# Substitutions in a minibinder against a RimI-like acetylase

The target was the ribosomal protein S18 acetylase RimI-like enzyme from Actinomycetes.

Target sequence: MLVRNARAEEMARVGDLRVRTYLAQELLEPDSPYVETLRGLGRGDRGEVLVAADGDDVLGTVTLRPHRDDSEVTRSCAEGEVRALAVAPESQGRGVGRLLLHAVRDRAAAAGMRHLVLSTQPAMVAAQRLYESEGFGRLPERDWTVHPGLTLMAYGLLLAPLRPSGGPVR

Starting binder: SKSLQELRKELVEKFGLNSYVRDILISIYAKGGSVEEQKEVLRKLISKGDSLEELKEEWRKLQ

Predicted structure:
């Protein structure tokens, strides 16, 4: 099992995996206006769409997006945003989510980022537990309100430099 | 002119606090784009119709 960039021909499959996973977790209704948005995340922007693959089988996905001025949660180009983490239901319990988060961490550090940030819904408890187990901490000062009934919870992970102690500054 | 957060609030005031309106708001943010682009989508939705059915139709047109 390997984490790599999604291939262009895999992007429809990645989108379907996201939707299928969210539907199976009851985080999304089939007629939701978010279905097509979720399916298409990471296309046409500067984000990296990663997959956990076993040969040609895609087991899970995550997206790393650089800071954008429209972000509610990132503050500078030193930060990246983790988005659209999804592990296929049949692949859960195999460490796929952890492997994806490790890869995102390493890719962000290699790109010179100092901080990974994400926002998640309060109802997504399994995802919150995964983030916490992988060293993400709450950033309550970055929580943001979609509307009065829904405030998204921000999490962050400080990134270690890739170079050894005494090397070039990171 | 109204802020992005004021327009989000106005959509909720007009169409109610429900899972469909929530997912529209999440979708507008998740698609990204400038603050002004997001505001334009919200203005179009707010200006069209007075029912959830009309909101659904307008959202489909914008896709």
């Amino acid at each position: 099992m390997l984490v790599r960039n999604a291939r262009a021909e895999e992007m429809a499959r990645v989108g379907d995996l996201r939707v299928r996973t969210y539907l199976a977790q009851e985080l999304l209704e089939p007629d939701s206006p978010y279905v097509e948005t979720l399916r298409g995340l990471g296309r046409g922007d500067r984000g990296e769409v990663l997959v956990a693959a076993d040969g040609d089988d895609v087991l899970g996905t995550v997206t790393l997006r650089p800071h954008r001025d429209d972000s509610e949660v990132t503050r500078s180009c030193a930060e990246g945003e983790v988005r659209a983490l999804a592990v296929a239901p049949e692949s859960q319990g195999r460490g796929v989510g952890r492997l994806l988060l490790h890869a995102v961490r390493d890719r962000a550090a290699a790109a010179g980022m100092r901080h990974l940030v994400l926002s998640t819904q309060p109802a997504m408890v399994a995802a919150q537990r995964l983030y916490e187990s992988e060293g993400f901490g709450r950033l309550p000062e970055r929580d943001w309100t979609v509307h009065p009934g829904l405030t998204l919870m921000a999490y962050g992970l400080l990134l270690a430099p890739l170079r050894p102690s005494g090397g070039p500054v990171r | 002119s109204k802020s992005l957060q004021e327009l989000r609030k106005e959509l909720v005031e007009k169409f109610g606090l429900n899972s469909y309106v929530r997912d529209i708001l999440i979708s507008i943010y998740a698609k990204g784009g400038s603050v002004e682009e997001q505001k334009e989508v919200l203005r179009k939705l707010i200006s069209k119709g007075d029912s959830l059915e009309e909101l659904k139709e307008e959202w489909r047109k914008l896709q």

All structures and outcomes here were computed by a predictive model, not measured in an assay.

## Arg22→His + Gln38→Arg

In the starting binder, the first reference, Arg22 on helix 2 lay against target Leu150, and Gln38 on helix 3 grazed target Asp70. The variant scored below the reference and was dropped. His22 added contact with target His147, and Arg38 bonded to the target's Asp70 backbone and Glu72. However, binder Val12, Leu25 and Tyr29 lost contacts, which may have outweighed the additions.

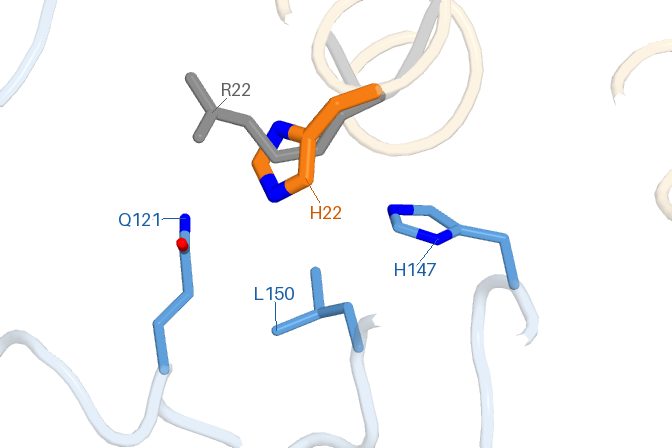
Arg22→His beside target His147 and Leu150, with the old side chain gray, the new one orange and target residues blue. These views use one predicted model apiece and draw its polar contacts as dashes; a bond that most other predictions lack is treated as absent in the text.

## Arg8→Glu + Ile26→Met

Arg8 on helix 1 formed a salt bridge with target Glu72 and leaned on target Trp144 and Val146; Ile26 on helix 2 met target Tyr34 and Leu150. The predicted loss was large. The binder could not be placed reliably, possibly because Glu8 would repel target Glu72, though Met26 may have contributed.

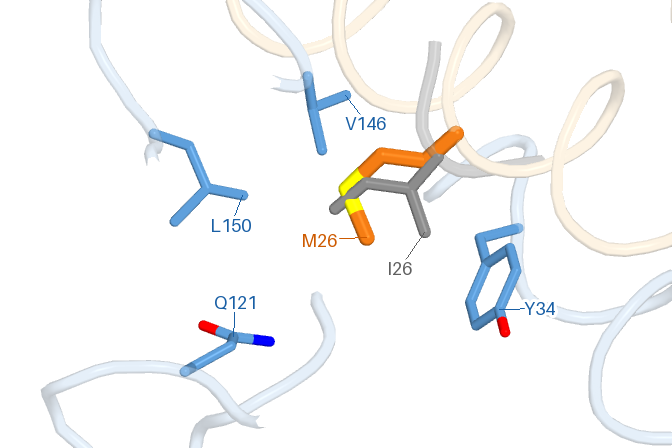
Ile26→Met among target Tyr34, Val146 and Leu150.

## Leu4→Met + Ala30→Asn

Leu4 on helix 1 just reached target Glu72, and the backbone of Ala30 on helix 2 hydrogen-bonded to target Arg83. By the model, this variant was less likely to bind. Met4 had no stable partner, while Asn30 hydrogen-bonded to target Tyr34 and Arg83. These apparently favorable bonds did not explain the loss.

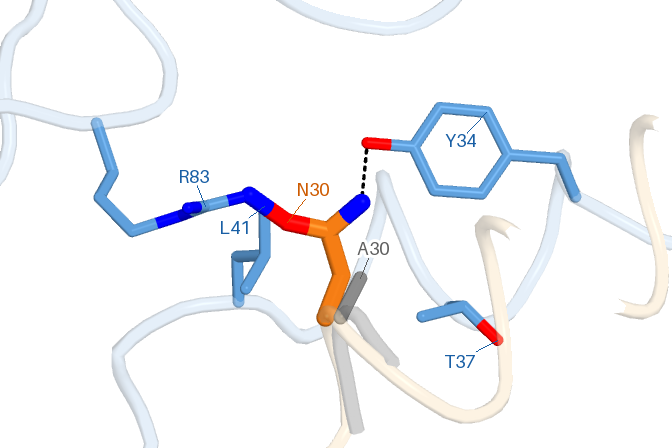
Ala30→Asn with target Tyr34, Thr37, Leu41 and Arg83.

## Arg8→Ile + Leu17→Arg

Arg8 paired with target Glu72, and Leu17, in the loop before helix 2, rested against target His147. The variant scored far below the reference. No dependable binding arrangement emerged. Isoleucine cannot form a salt bridge, a plausible cause, but the new charge in the loop was not tested separately.

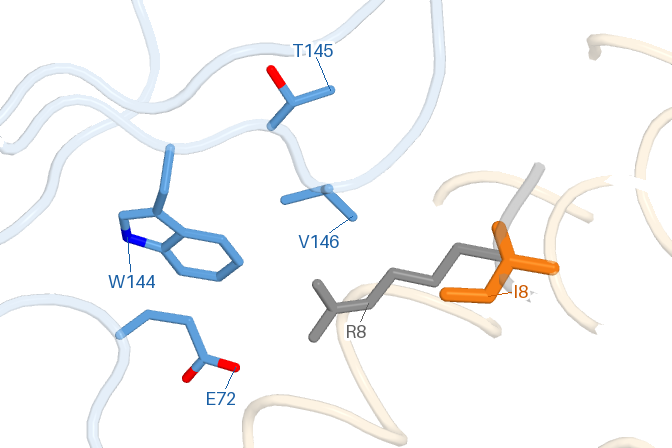
Arg8→Ile near target Glu72, Trp144 and Val146.

## Leu17→Ala

The same loop leucine, in contact with target His147, was shortened on its own. The result was a predicted gain, and the variant became the reference. Ala17 made no lasting target contact, and binder Ile26 lost its packing against target Leu150. The contacts offered no explanation; perhaps the smaller residue suited the binder's loop.

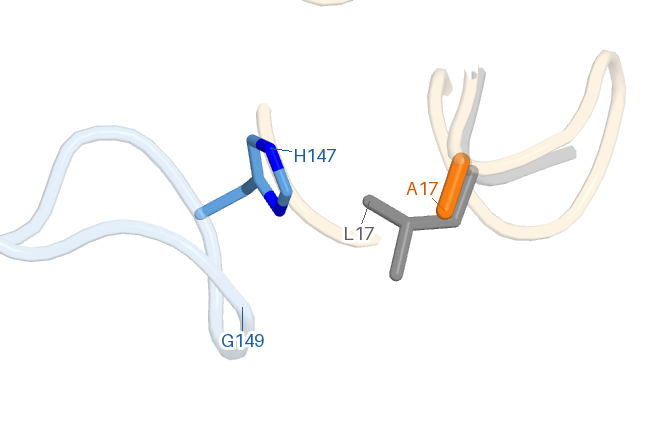
Leu17→Ala beside target His147 and Gly149.

## Gln38→Arg

Gln38 on helix 3 lay at the edge of target Asp70. Its substitution was expected to reduce affinity relative to the new reference. Arg38 only skimmed target Asp69 and Asp70. Despite some new contacts elsewhere, binder Gln5 and Tyr29 lost their hydrogen bonds to the target backbone at Thr145 and Glu72, suggesting that the binder sat less favorably.

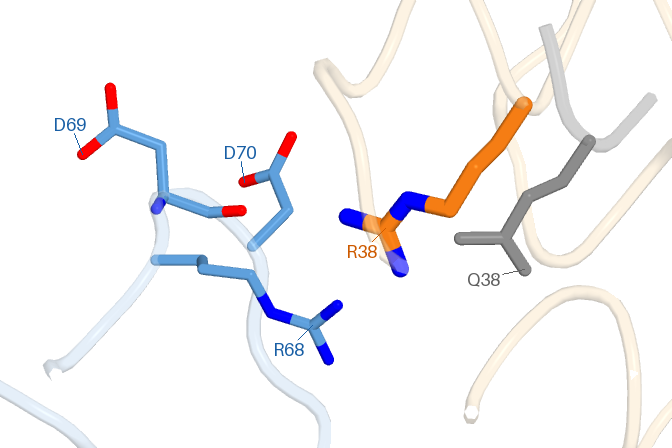
Gln38→Arg alongside target Arg68, Asp69 and Asp70.

## Arg8→Met

Here Arg8, still paired with target Glu72, was the only residue changed. The model made this variant far less likely to bind. Met8 merely brushed target Val146, and binder Gln5 and Tyr29 again lost their bonds to the target backbone. Methionine is long and flexible but uncharged, so the salt bridge probably mattered, consistent with the earlier glutamate and isoleucine variants.

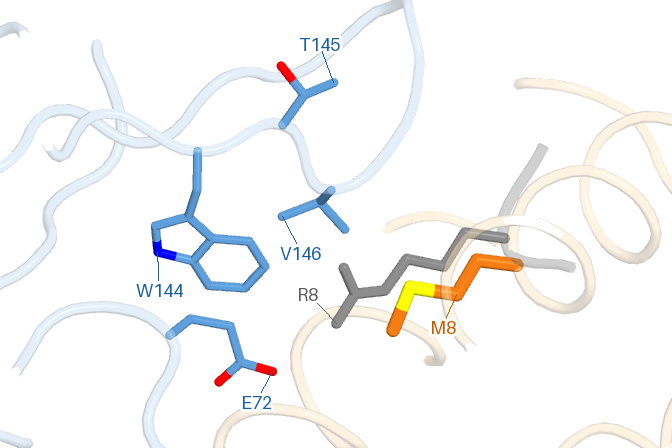
Arg8→Met with target Glu72, Trp144, Thr145 and Val146.

## Gly32→Ala + Gly33→Pro

Both glycines lay in the loop after helix 2, where Gly32 grazed target Asp70 and the Gly33 backbone hydrogen-bonded to it. A large predicted loss followed. The Ala32 backbone bonded to target Arg68, but Pro33, lacking an amide hydrogen, lost the bond to target Asp70. Either substitution may also have strained a turn suited to glycine.

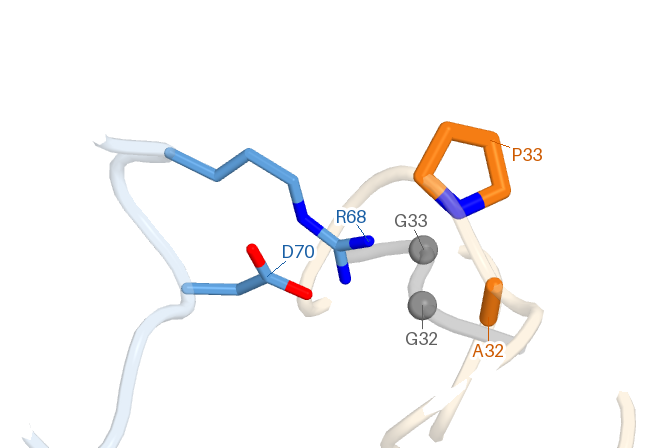
Gly32→Ala + Gly33→Pro next to target Arg68 and Asp70.

## Ile24→Lys + Ser27→Lys

On helix 2, Ile24 touched target Pro33, while Ser27 hydrogen-bonded to that proline's backbone and to target Thr37. This pair scored far below the reference. The model found no convincing placement, perhaps because long, charged side chains could not fit where the binder and target helices met.

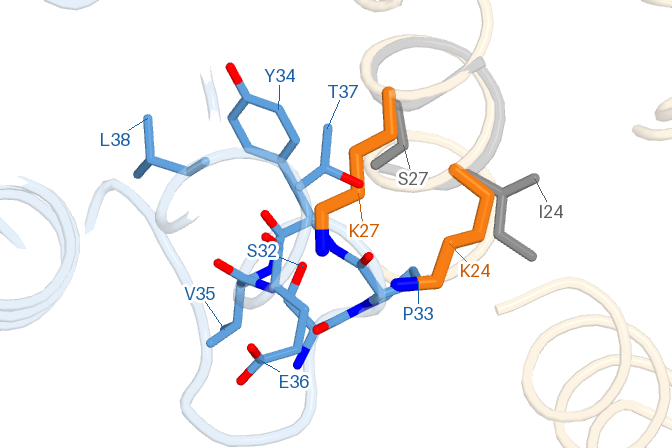
Ile24→Lys + Ser27→Lys, superimposed on the reference pose, near target Pro33, Tyr34 and Thr37.

## Tyr29→Lys

Tyr29 on helix 2 nestled against target Ser71, Glu72 and Trp144 and hydrogen-bonded to the glutamate's backbone. Lysine was expected to reduce affinity sharply. It still touched target Glu72 and Trp144 and even formed a salt bridge with the former. Apparently a charge pair could not replace the ring's broad surface and the backbone bond.

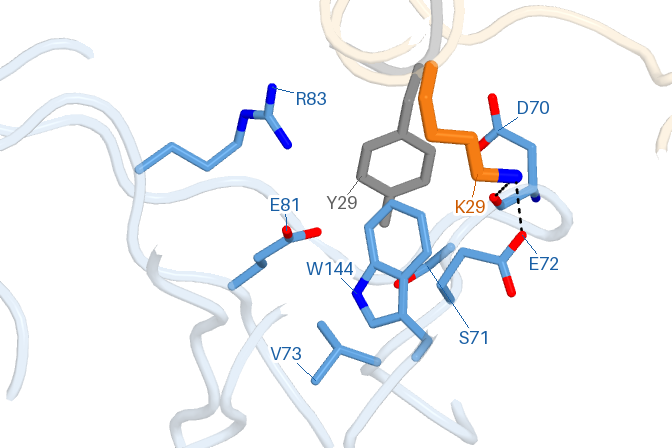
Tyr29→Lys among target Ser71, Glu72, Glu81 and Trp144.

## Ile26→Thr + Gln63→Tyr

Ile26 sat against target Tyr34, and the C-terminal Gln63 just reached target Thr37. By the model, the variant was much less likely to bind. Thr26 retained target Tyr34 and Tyr63 met target Glu36, but binder Tyr29 changed partners and binder Lys31 left target Thr37. A smaller, polar residue at 26 may have loosened the central packing, although its effect was not isolated.

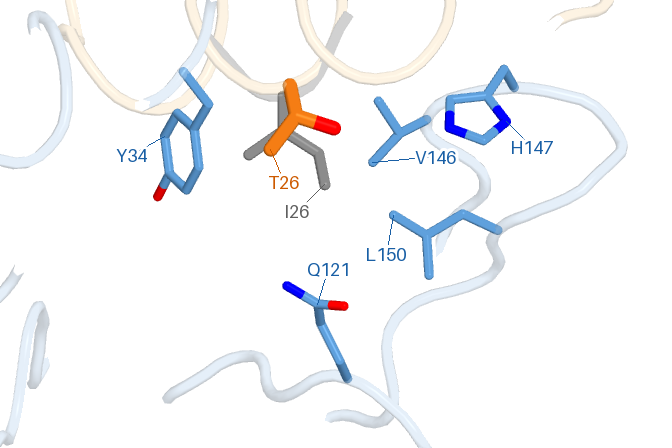
Ile26→Thr with target Tyr34, Val146 and Leu150.

## Lys9→Gln + Tyr20→Met

Lys9 on helix 1 skirted target Pro148, and Tyr20 on helix 2 lay against target Pro33. The variant scored about level with the reference and was not kept. Gln9 had no consistent partner, while Met20 preserved the proline contact, suggesting that this packing did not strictly require a ring.

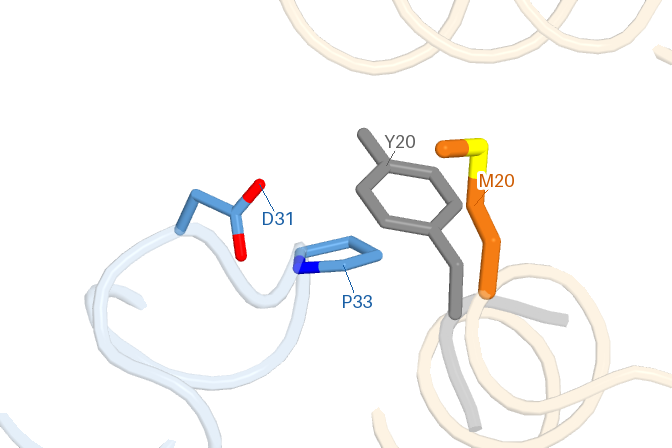
Tyr20→Met beside target Asp31 and Pro33.

## Ser27→Leu

Ser27, hydrogen-bonded to the target's Pro33 backbone and Thr37, was now changed alone. The predicted loss was large. The binder's position became uncertain, as it had with lysine here. Leucine both removed the hydroxyl and added bulk, so lost bonds or crowding could have been responsible.

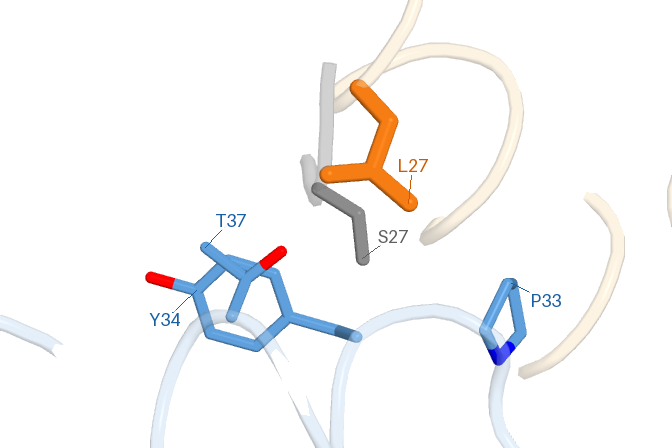
Ser27→Leu near target Pro33, Tyr34 and Thr37.

## Lys9→Met + Tyr29→Arg

Lys9 lightly touched target Pro148, while Tyr29 lay against target Ser71, Glu72 and Trp144. This variant scored far below the reference. Met9 settled against the proline, and Arg29 formed salt bridges with target Glu72 and Glu81 but approached the positive target Arg83. Repulsion may have contributed, yet the earlier lysine result pointed to losing tyrosine as the shared cause.

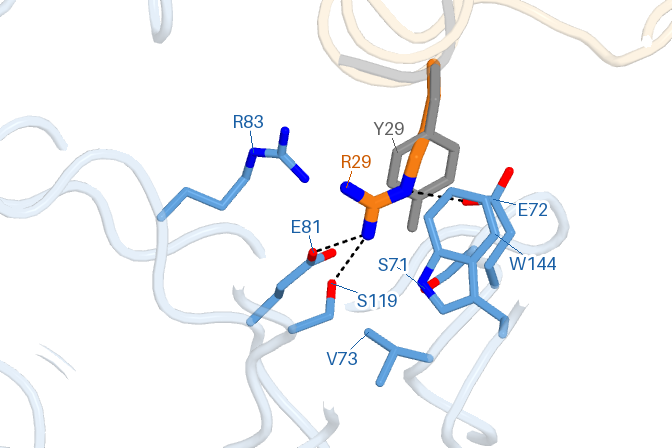
Tyr29→Arg among target Glu72, Glu81, Arg83 and Trp144.

## Gln63→Arg

The terminal Gln63 made only glancing contact with target Thr37. Predicted binding was essentially unchanged, and the reference stayed. Arg63 found no regular partner, so the chain end probably contributed little.

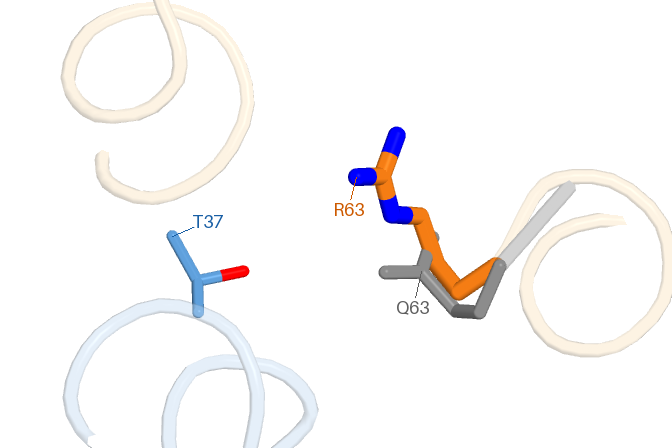
Gln63→Arg with target Thr37.

## Leu4→Arg + Arg22→His

Leu4 sat at the fringe of target Glu72, and Arg22 rested on target Leu150. Together the substitutions were expected to enhance affinity, and both joined Ala17 in the reference. Arg4 formed a salt bridge with target Glu72 and bonded to the target's Asp70 backbone. His22 kept the leucine contact and hydrogen-bonded to target His147, while binder Val35 and Gln38 engaged target Asp70. Arg4 plausibly suited this acidic loop, but neither substitution was tested alone, and His22 had appeared in both a loss and a gain.

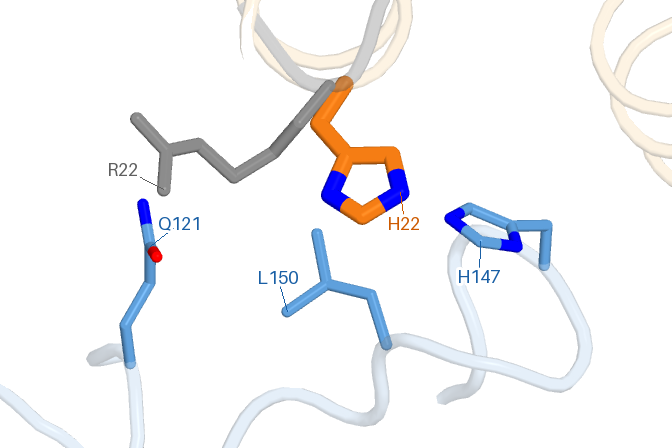
Arg22→His near target Gln121, His147 and Leu150.

## Tyr20→Phe + His22→Tyr

Tyr20 touched target Pro33; His22 contacted target Leu150 and bonded to target His147. The variant was far less likely to bind than the updated reference, by the model. Phe20 kept the proline contact, whereas Tyr22 still touched target His147 but lost the hydrogen bond and the leucine. The larger ring may have fitted poorly, though removing the hydroxyl at 20 could also have mattered.

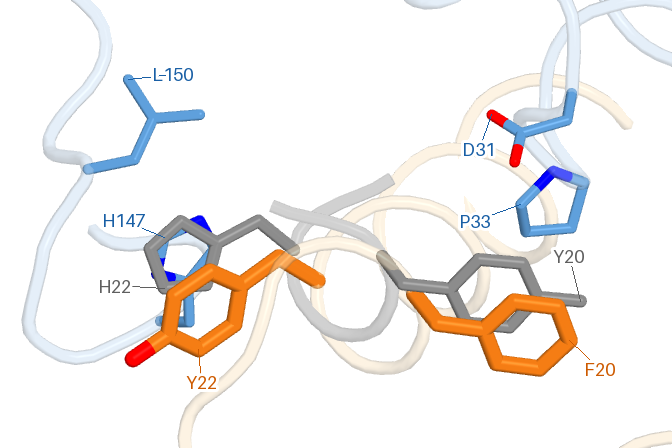
Tyr20→Phe + His22→Tyr with target Asp31, Pro33, His147 and Leu150.

## Ser27→Ala + Ala30→Ser

Ser27 bonded to the target's Pro33 backbone and Thr37, while Ala30 now only brushed target Tyr34, Thr37, Leu41, Arg65 and Arg83. The variant scored above the reference and replaced it. Both new residues packed against target Tyr34, and Ser30 hydrogen-bonded to target Arg83 and, through its backbone, to target Arg65. Credit could not be divided, but the Ser27 bonds were dispensable here, suggesting that bulk had been the trouble with leucine and lysine.

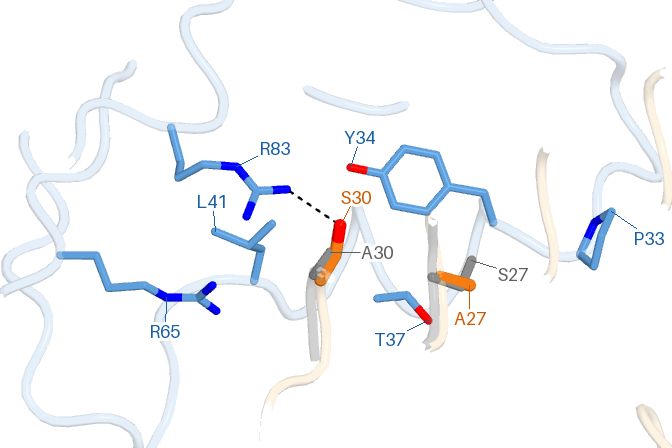
Ser27→Ala + Ala30→Ser beside target Tyr34, Thr37, Arg65 and Arg83.

## Leu4→Arg + Leu17→Ala + Arg22→His + Ser27→Ala + Ala30→Ser

These accumulated substitutions made the best design overall, which scored far above the start and had a confidently predicted interface.

Final binder: SKSRQELRKELVEKFGANSYVHDILIAIYSKGGSVEEQKEVLRKLISKGDSLEELKEEWRKLQ

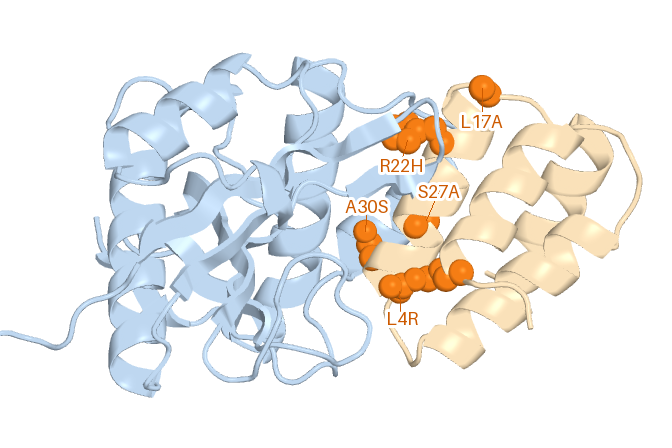
The final complex, with the target pale blue, the binder pale orange and the substituted side chains as orange spheres.

## What the predictions favored

On binder helix 1, the predictions favored arginines at 4 and 8, both paired with target Glu72, with the more direct evidence for Arg8. Positive charge was not generally rewarded near that acidic loop: arginine at binder position 38 and lysine at 29 each brought a predicted loss.

Binder helix 2 carried much of the interface. The model preferred Tyr29 against target Ser71, Glu72 and Trp144, and a small residue at 27. Paired substitutions gave more tentative support to histidine at 22 beside target Leu150, hydrophobic Ile26 against target Tyr34, and small, polar Ser30 near target Arg65 and Arg83. Binder Tyr20, Asp23, Ile24 and Trp59 surrounded target Pro33, and binder Val12 and Leu25 met target His147, though none was probed alone. In the binder's loops, alanine was preferred to leucine at 17, and the glycine pair at 32 and 33 was best kept.

By these predictions, the changes to avoid in the binder were removing the positive charge at 8, adding bulk at 27, stiffening the glycine turn and trading Tyr29 for a salt bridge.